A serine at the very end of the chain sits at one edge of the binding site on this DUF4180 domain-containing protein from Pseudoalteromonas. The site also takes in helical residues and a loop carrying adjacent cysteines. A 93-residue minibinder was varied against it, each mutant being made from, and compared with, the best design so far. All structures and changes in binding described here were predicted by computation, and none was measured.

Target sequence: MHQSFPLIICAQQELDYLKDESDLESFLFNLDENQKNQVILIAKNGQHFDLNNNQLAPLSDTDLAKRVTQHLTQEGICCLSKVTRLTTQQAFSLLES

Starting binder sequence: NLPPDSPEVREAAAEAERALEELAELLAELEGDPDEDEILQLKVNQMVVIRRAQKRIASLGYPAALRDRVARLREREAEFDERYEELKRRMAQ

Computed backbone of the complex, before any changes:
Amino acid sequence: MHQSFPLIICAQQELDYLKDESDLESFLFNLDENQKNQVILIAKNGQHFDLNNNQLAPLSDTDLAKRVTQHLTQEGICCLSKVTRLTTQQAFSLLES
Amino acid sequence: NLPPDSPEVREAAAEAERALEELAELLAELEGDPDEDEILQLKVNQMVVIRRAQKRIASLGYPAALRDRVARLREREAEFDERYEELKRRMAQ
């Protein structure tokens, strides 16, 4: 993999923050090959790519916000659903805090 | 519960006080007639500030000594969100 950590990973409608390779391996552990083919990785520069390092079309700011706020809501922080758009930089800021 | 005079509790209390000051500054910027993108960035900044302070307090098990700070953080969040939603309504017109 040519991109450096940290990364955001999306699979299906789920999102996670990957600090290092160990986090990536843990996320992928239970995915089958078809699910792995649908993984989207997002670098801090906004590049979206798959597990084979092929460039992908970026998620919309709306889709990114939906996934990030859903992830953060699981941590019990209220009122996150009031954000409807996020840039990549804003998403990393929230997930890193 | 950690004792109220422990270094961990005192440090978390100081961090919460700085967060409360920062939230007041963000509310003031929100009241300064920002455009739609500025409103969104201010909301993101507000969430980062609150999340950082609440995670620190949560890491200590929500000591009773910090209960007042948690309540004040929630009050500042509500004040900000009321203004934030008002501005969003105006821009939708």

The binder's second helix made most of the starting contacts, running from the target's R85 past L94 to the terminal S97, while its third helix lay against the target loop around C79 and K82. Below, changed residues are always the binder's, and the partners they touch are the target's.

The first change, K55Q, replaced a second-helix lysine that hydrogen-bonded to the backbone of S97. It was predicted to diminish binding sharply. Glutamine only grazed S97, suggesting that the chain end needs lysine's reach or positive charge.

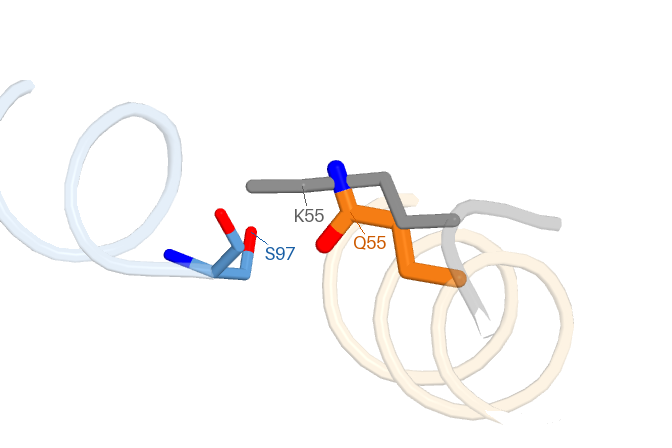
K55Q beside target S97, with the old side chain in gray, the new one in orange and the target in blue. Each close-up shows one of several predicted models, with close polar atoms joined by dashes; only those that persist from model to model count as bonds in the text.

E36R, D37V and V44I were combined in the second helix. E36 had brushed R85, D37 had formed a salt bridge with it, and V44 had rested against Q90 and L94. Predicted binding fell steeply, and no reliable pose emerged. Removing acids and adding a positive charge beside R85 was plausibly unfavorable, although V44I may have contributed.

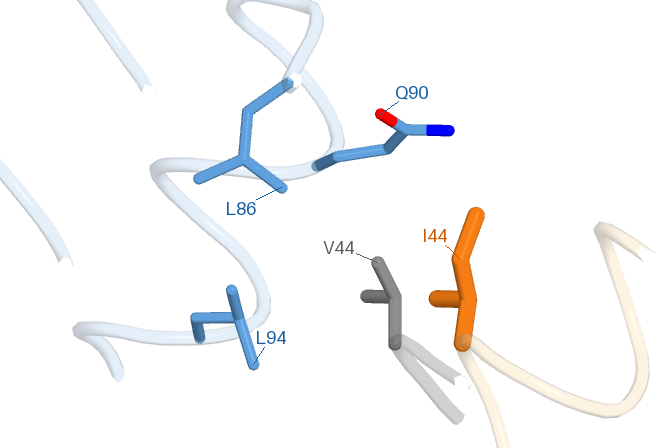
V44I with target L86, Q90 and L94.

Another mutant joined E36H and L40Y, at residues facing R85, with E77R, at a third-helix glutamate lying against C79. Together they were predicted to diminish binding greatly. The complex could not be modelled with confidence, so the cause remained open.

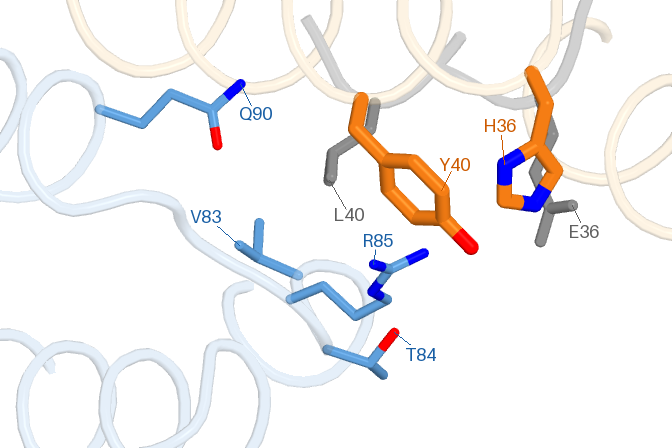
L40Y and E36H near target V83, T84, R85 and Q90.

Q54M altered a second-helix glutamine that had only skimmed I77. This change was predicted to boost binding, and it was carried forward. Methionine packed against I77, although the binder's M47 lost contact with L80. A flexible, nonpolar side chain probably suited the isoleucine better than an amide did.

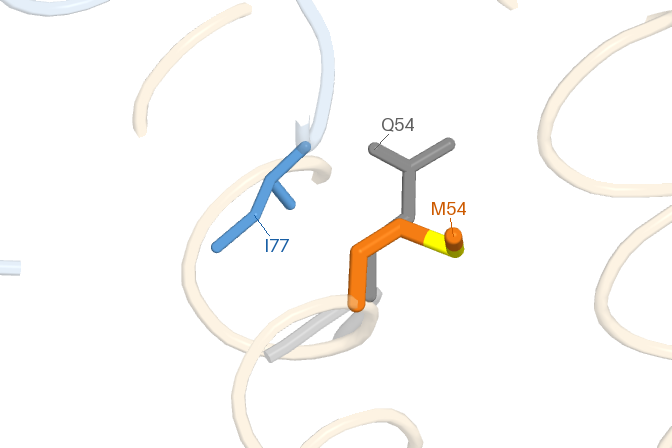
Q54M next to target I77.

N45D placed an acid at a second-helix position with no lasting target contact. Predicted binding was essentially unchanged. The aspartate also stayed clear of the target, and the change was not kept.

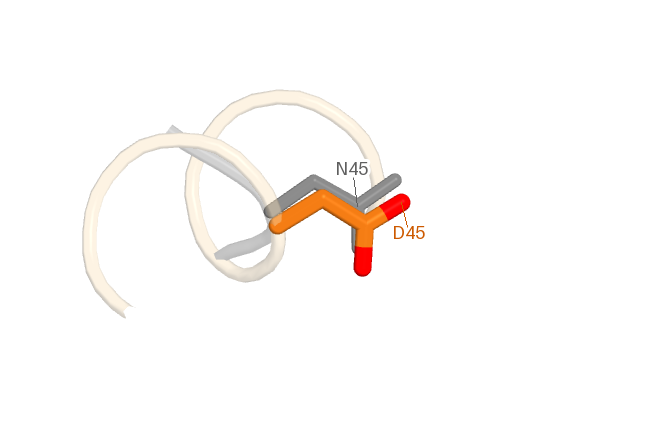
N45D, with no target residue close enough to draw.

R52L, A78L and Y84L introduced leucines into the second and third helices. R52 had lightly touched S97, A78 had brushed L80, and Y84 had leaned on S81. A large loss of binding was predicted, with no dependable pose. Crowding at position 78 or loss of the tyrosine ring could have been responsible, but neither was tested alone.

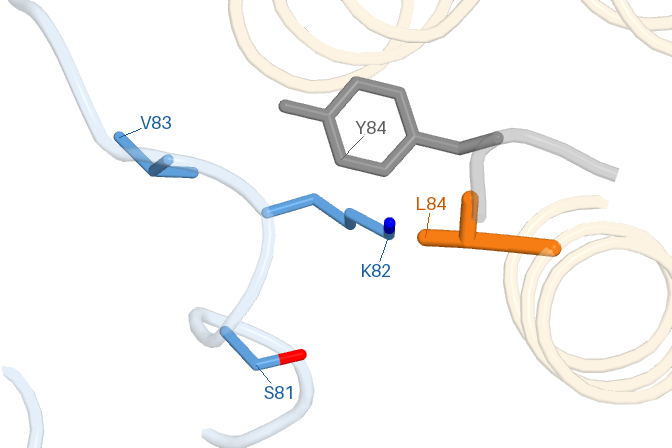
Y84L with target S81, K82 and V83.

D68P put proline in the third helix, where aspartate had made no steady contact. It left predicted binding about the same and was set aside. Proline likewise found no partner; it often disrupts helices, but this position apparently tolerated it.

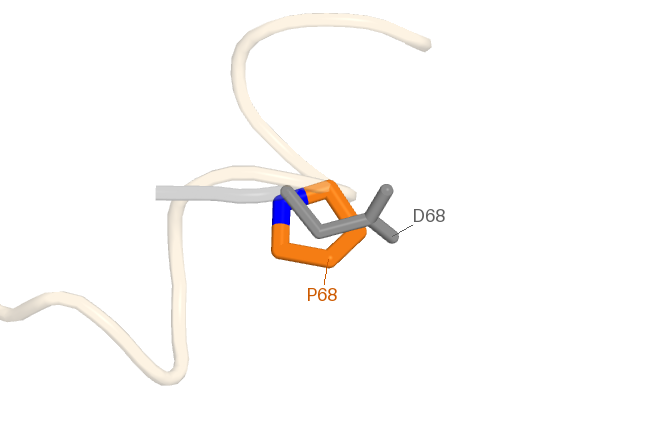
D68P, with no target residue within drawing range.

R51K was combined with E77Q and K88E. In the second helix, R51 had packed against L72 and C78, formed a salt bridge with E75, and hydrogen-bonded to S97 and the backbone of L94. The binder's E77 had bonded to the backbone of C79 and L80, and K88 had grazed K82 and T84. The mutant was predicted to diminish binding substantially. Lysine kept the backbone bonds but lost the salt bridge, Q77 barely reached the loop, and E88 had no stable partner. Arginine's branched tip may bridge more groups than lysine can, though the other changes also cost contacts.

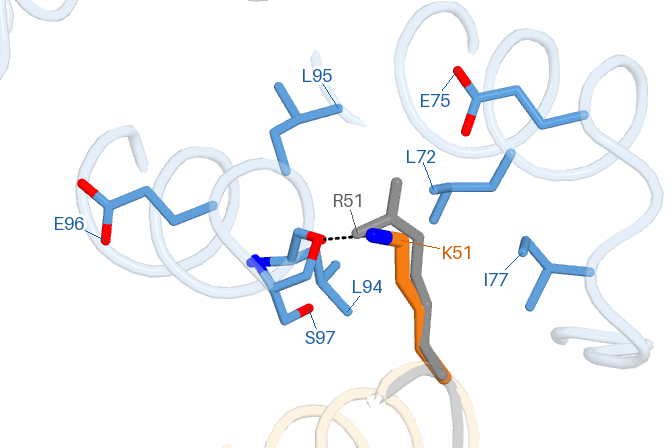
R51K among target L72, E75, I77, L94 and S97.

R51S and E77D shortened the same arginine and glutamate, while A78M enlarged the alanine near L80. Predicted binding dropped far below that of the best design so far. S51 made only glancing contacts, D77 lay against C79 without the backbone bonds, and M78 made no lasting contact. The binder's D37 also lost its salt bridge to R85, and V44 left L94, suggesting that the whole helix had loosened.

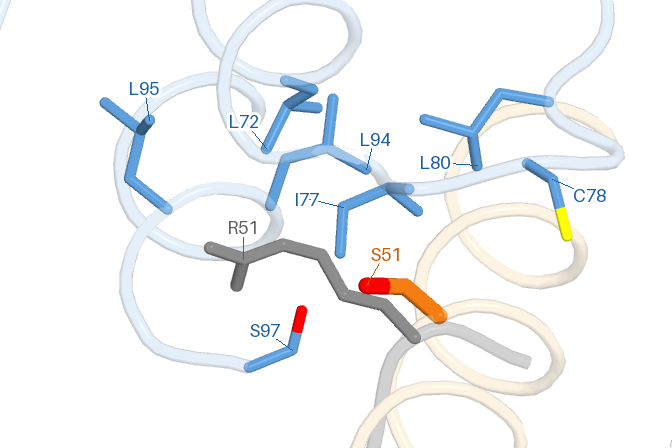
R51S with target L72, I77, C78, L80, L94 and S97.

K43M, V44Q and R74V came next. K43 had packed against S81 and V83, V44 against Q90 and L94, and the third helix's R74 had skimmed I77. They were predicted to diminish binding severely, and the pose became uncertain. A polar amide facing L94 was one possible cause.

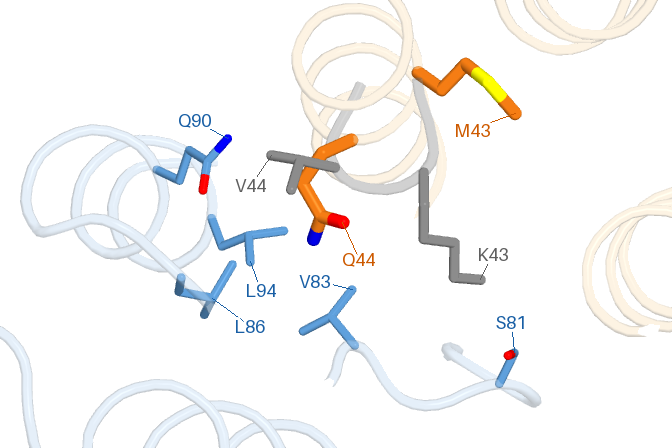
V44Q and K43M laid onto the earlier design's pose, near target S81, V83, Q90 and L94.

I39A in the second helix, Y62W in the following loop and D68P in the third helix all replaced residues without steady target contacts. The combination was predicted to boost binding and became the best design so far. W62 just reached I77, while A39 and P68 remained out of contact. D68P had been neutral alone, which pointed toward the other changes, but so light a touch did not explain the gain.

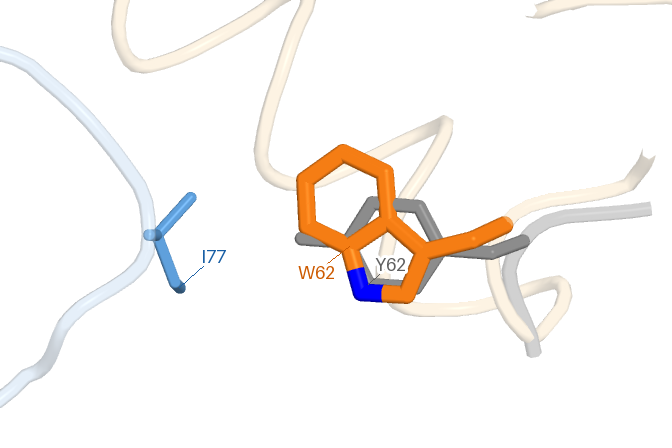
Y62W near target I77.

L40Y, M54I and E85Y were tried on this new background. L40 had packed against V83 and R85, M54 now rested on C78, and the binder's E85 had grazed K82. The mutant was predicted to diminish binding markedly. Y40 hydrogen-bonded to the backbone of T84 and R85, I54 packed on I77, and Y85 met K82. However, the salt bridge that the binder's E36 had by then formed with R85 disappeared, as did the packing of K43 on V83 and V44 on L94. The new contacts seemingly came at the expense of better ones.

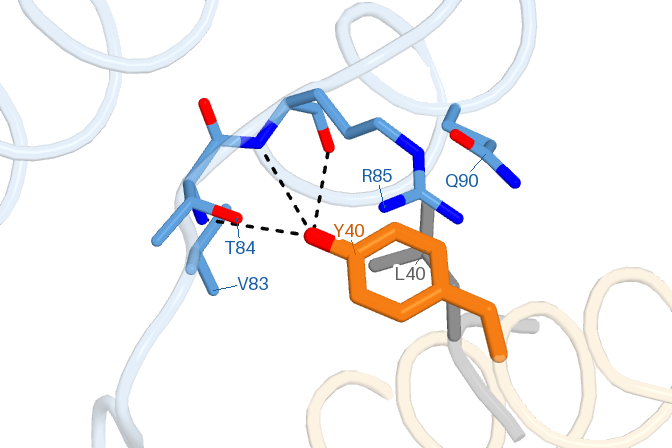
L40Y with target V83, T84, R85 and Q90.

Q41M, I50M and R51N all fell in the second helix. Q41 had hydrogen-bonded to Q90, I50 had covered C78 and C79, and R51 had linked E75 to the chain end. Binding was predicted to be much weaker. M41 barely met Q90, M50 left the cysteines, and N51 merely packed on I77, while the binder's M54 lost C78. Losing arginine's polar network probably mattered, although R51 was never changed alone.

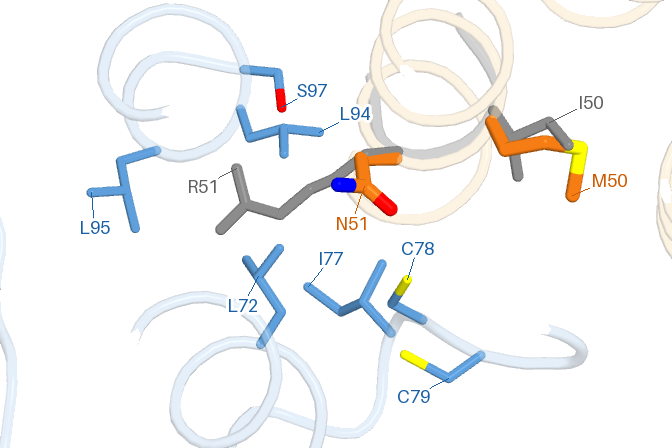
R51N and I50M with target L72, I77, C78, C79, L94 and S97.

K43Y replaced the lysine lying against V83. By itself it was predicted to diminish binding greatly. Tyrosine packed on K82 and V83, and the pose shifted: the binder's D81 and Y84 engaged K82, but L40 left V83 and I50 left both cysteines. The ring may have been too bulky for the original seating.

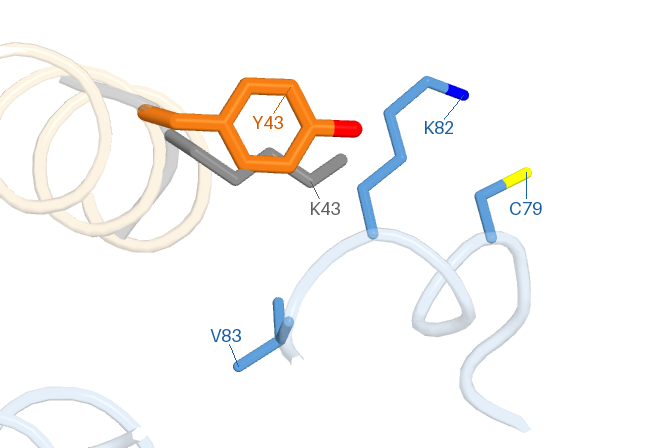
K43Y with target C79, K82 and V83.

V48A trimmed a second-helix valine that had rested on S93 and L94. Predicted binding hardly moved, and valine was retained. Alanine only brushed these residues, but the binder's R51 gained a backbone bond to L95 while losing a bond to S97, and A58 reached I77. Such small adjustments may have offset the lost packing.

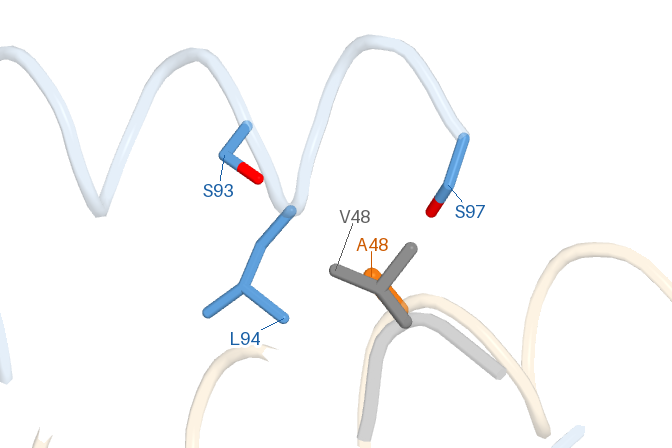
V48A with target S93, L94 and S97.

R69I changed a third-helix arginine with no steady partner on the target. It had no clear effect on predicted binding and was not adopted. Isoleucine also stayed out of the interface, and small contact shifts elsewhere apparently balanced out.

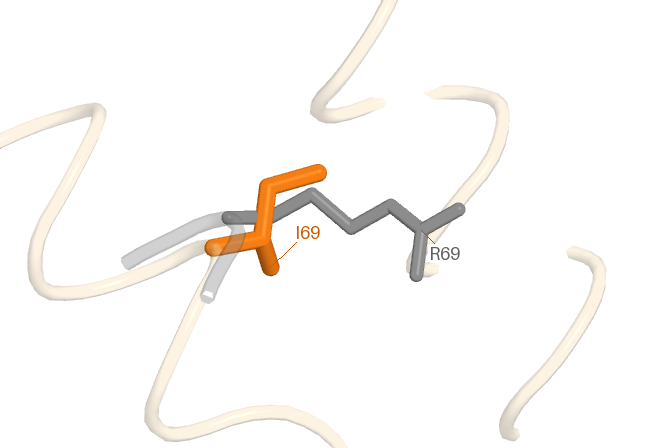
R69I, with no target residue near enough to show.

L40F substituted an aromatic ring for the leucine against V83 and R85. It was predicted to diminish binding. Phenylalanine kept those contacts and added L86 and Q90, yet the salt bridge from the binder's E36 to R85 was lost, as in the tyrosine mutant that also carried M54I. A ring here may disturb the neighboring charge pair.

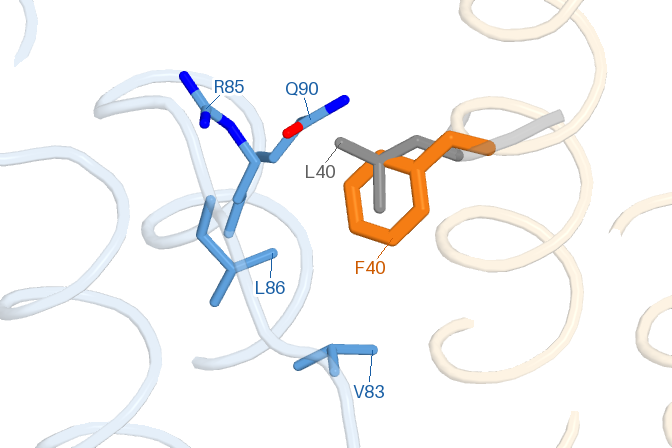
L40F with target V83, R85, L86 and Q90.

L2P altered the binder's N-terminal loop, which had no steady target contact. Predicted binding remained about level, and the change was dropped. Proline stayed away from the target, and a new bond from the binder's E77 to the C79 backbone brought no evident benefit.

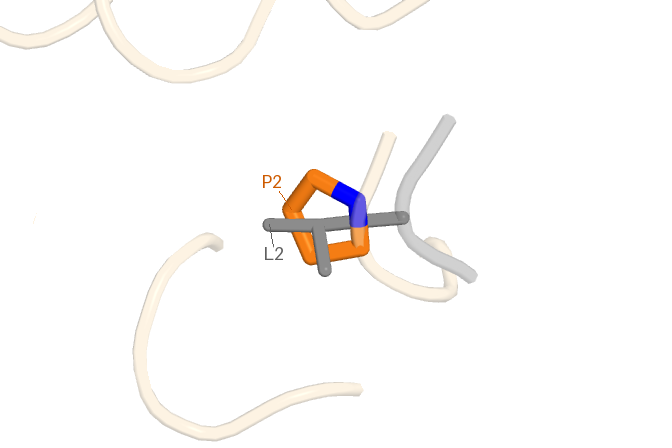
L2P, with no target residue close enough to appear.

The best design overall carried I39A, Q54M, Y62W and D68P. It was predicted to bind far better than the starting design, with a confidently modelled interface.

Final binder sequence: NLPPDSPEVREAAAEAERALEELAELLAELEGDPDEDEALQLKVNQMVVIRRAMKRIASLGWPAALRPRVARLREREAEFDERYEELKRRMAQ

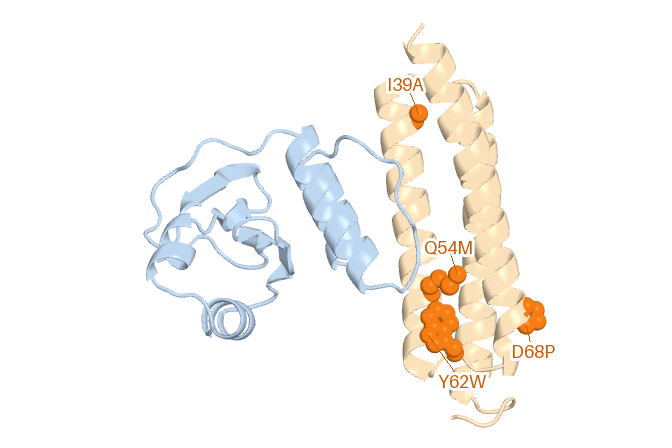
The final complex, with the target in pale blue, the binder in pale orange and side chains that differ from the start as orange spheres.

The predictions favored a binder whose second helix held both ends of the site through charged side chains. At one end, the acids E36 and D37 paired with the target's R85. At the other, R51 linked the target's E75, L94 and S97, and K55 bonded to the S97 backbone. Between them, Q41 offered a hydrogen bond to the target's Q90, while nonpolar L40, V44, M47 and I50 covered the target's V83, L94 and cysteines. Methionine was preferred to glutamine at binder position 54, beside the target's I77 and C78, and position 48 accepted either valine or alanine. The predictions argued against aromatic rings at positions 40 and 43, glutamine at 55 and, on the evidence of combined changes only, replacing R51 or removing the acids that faced R85.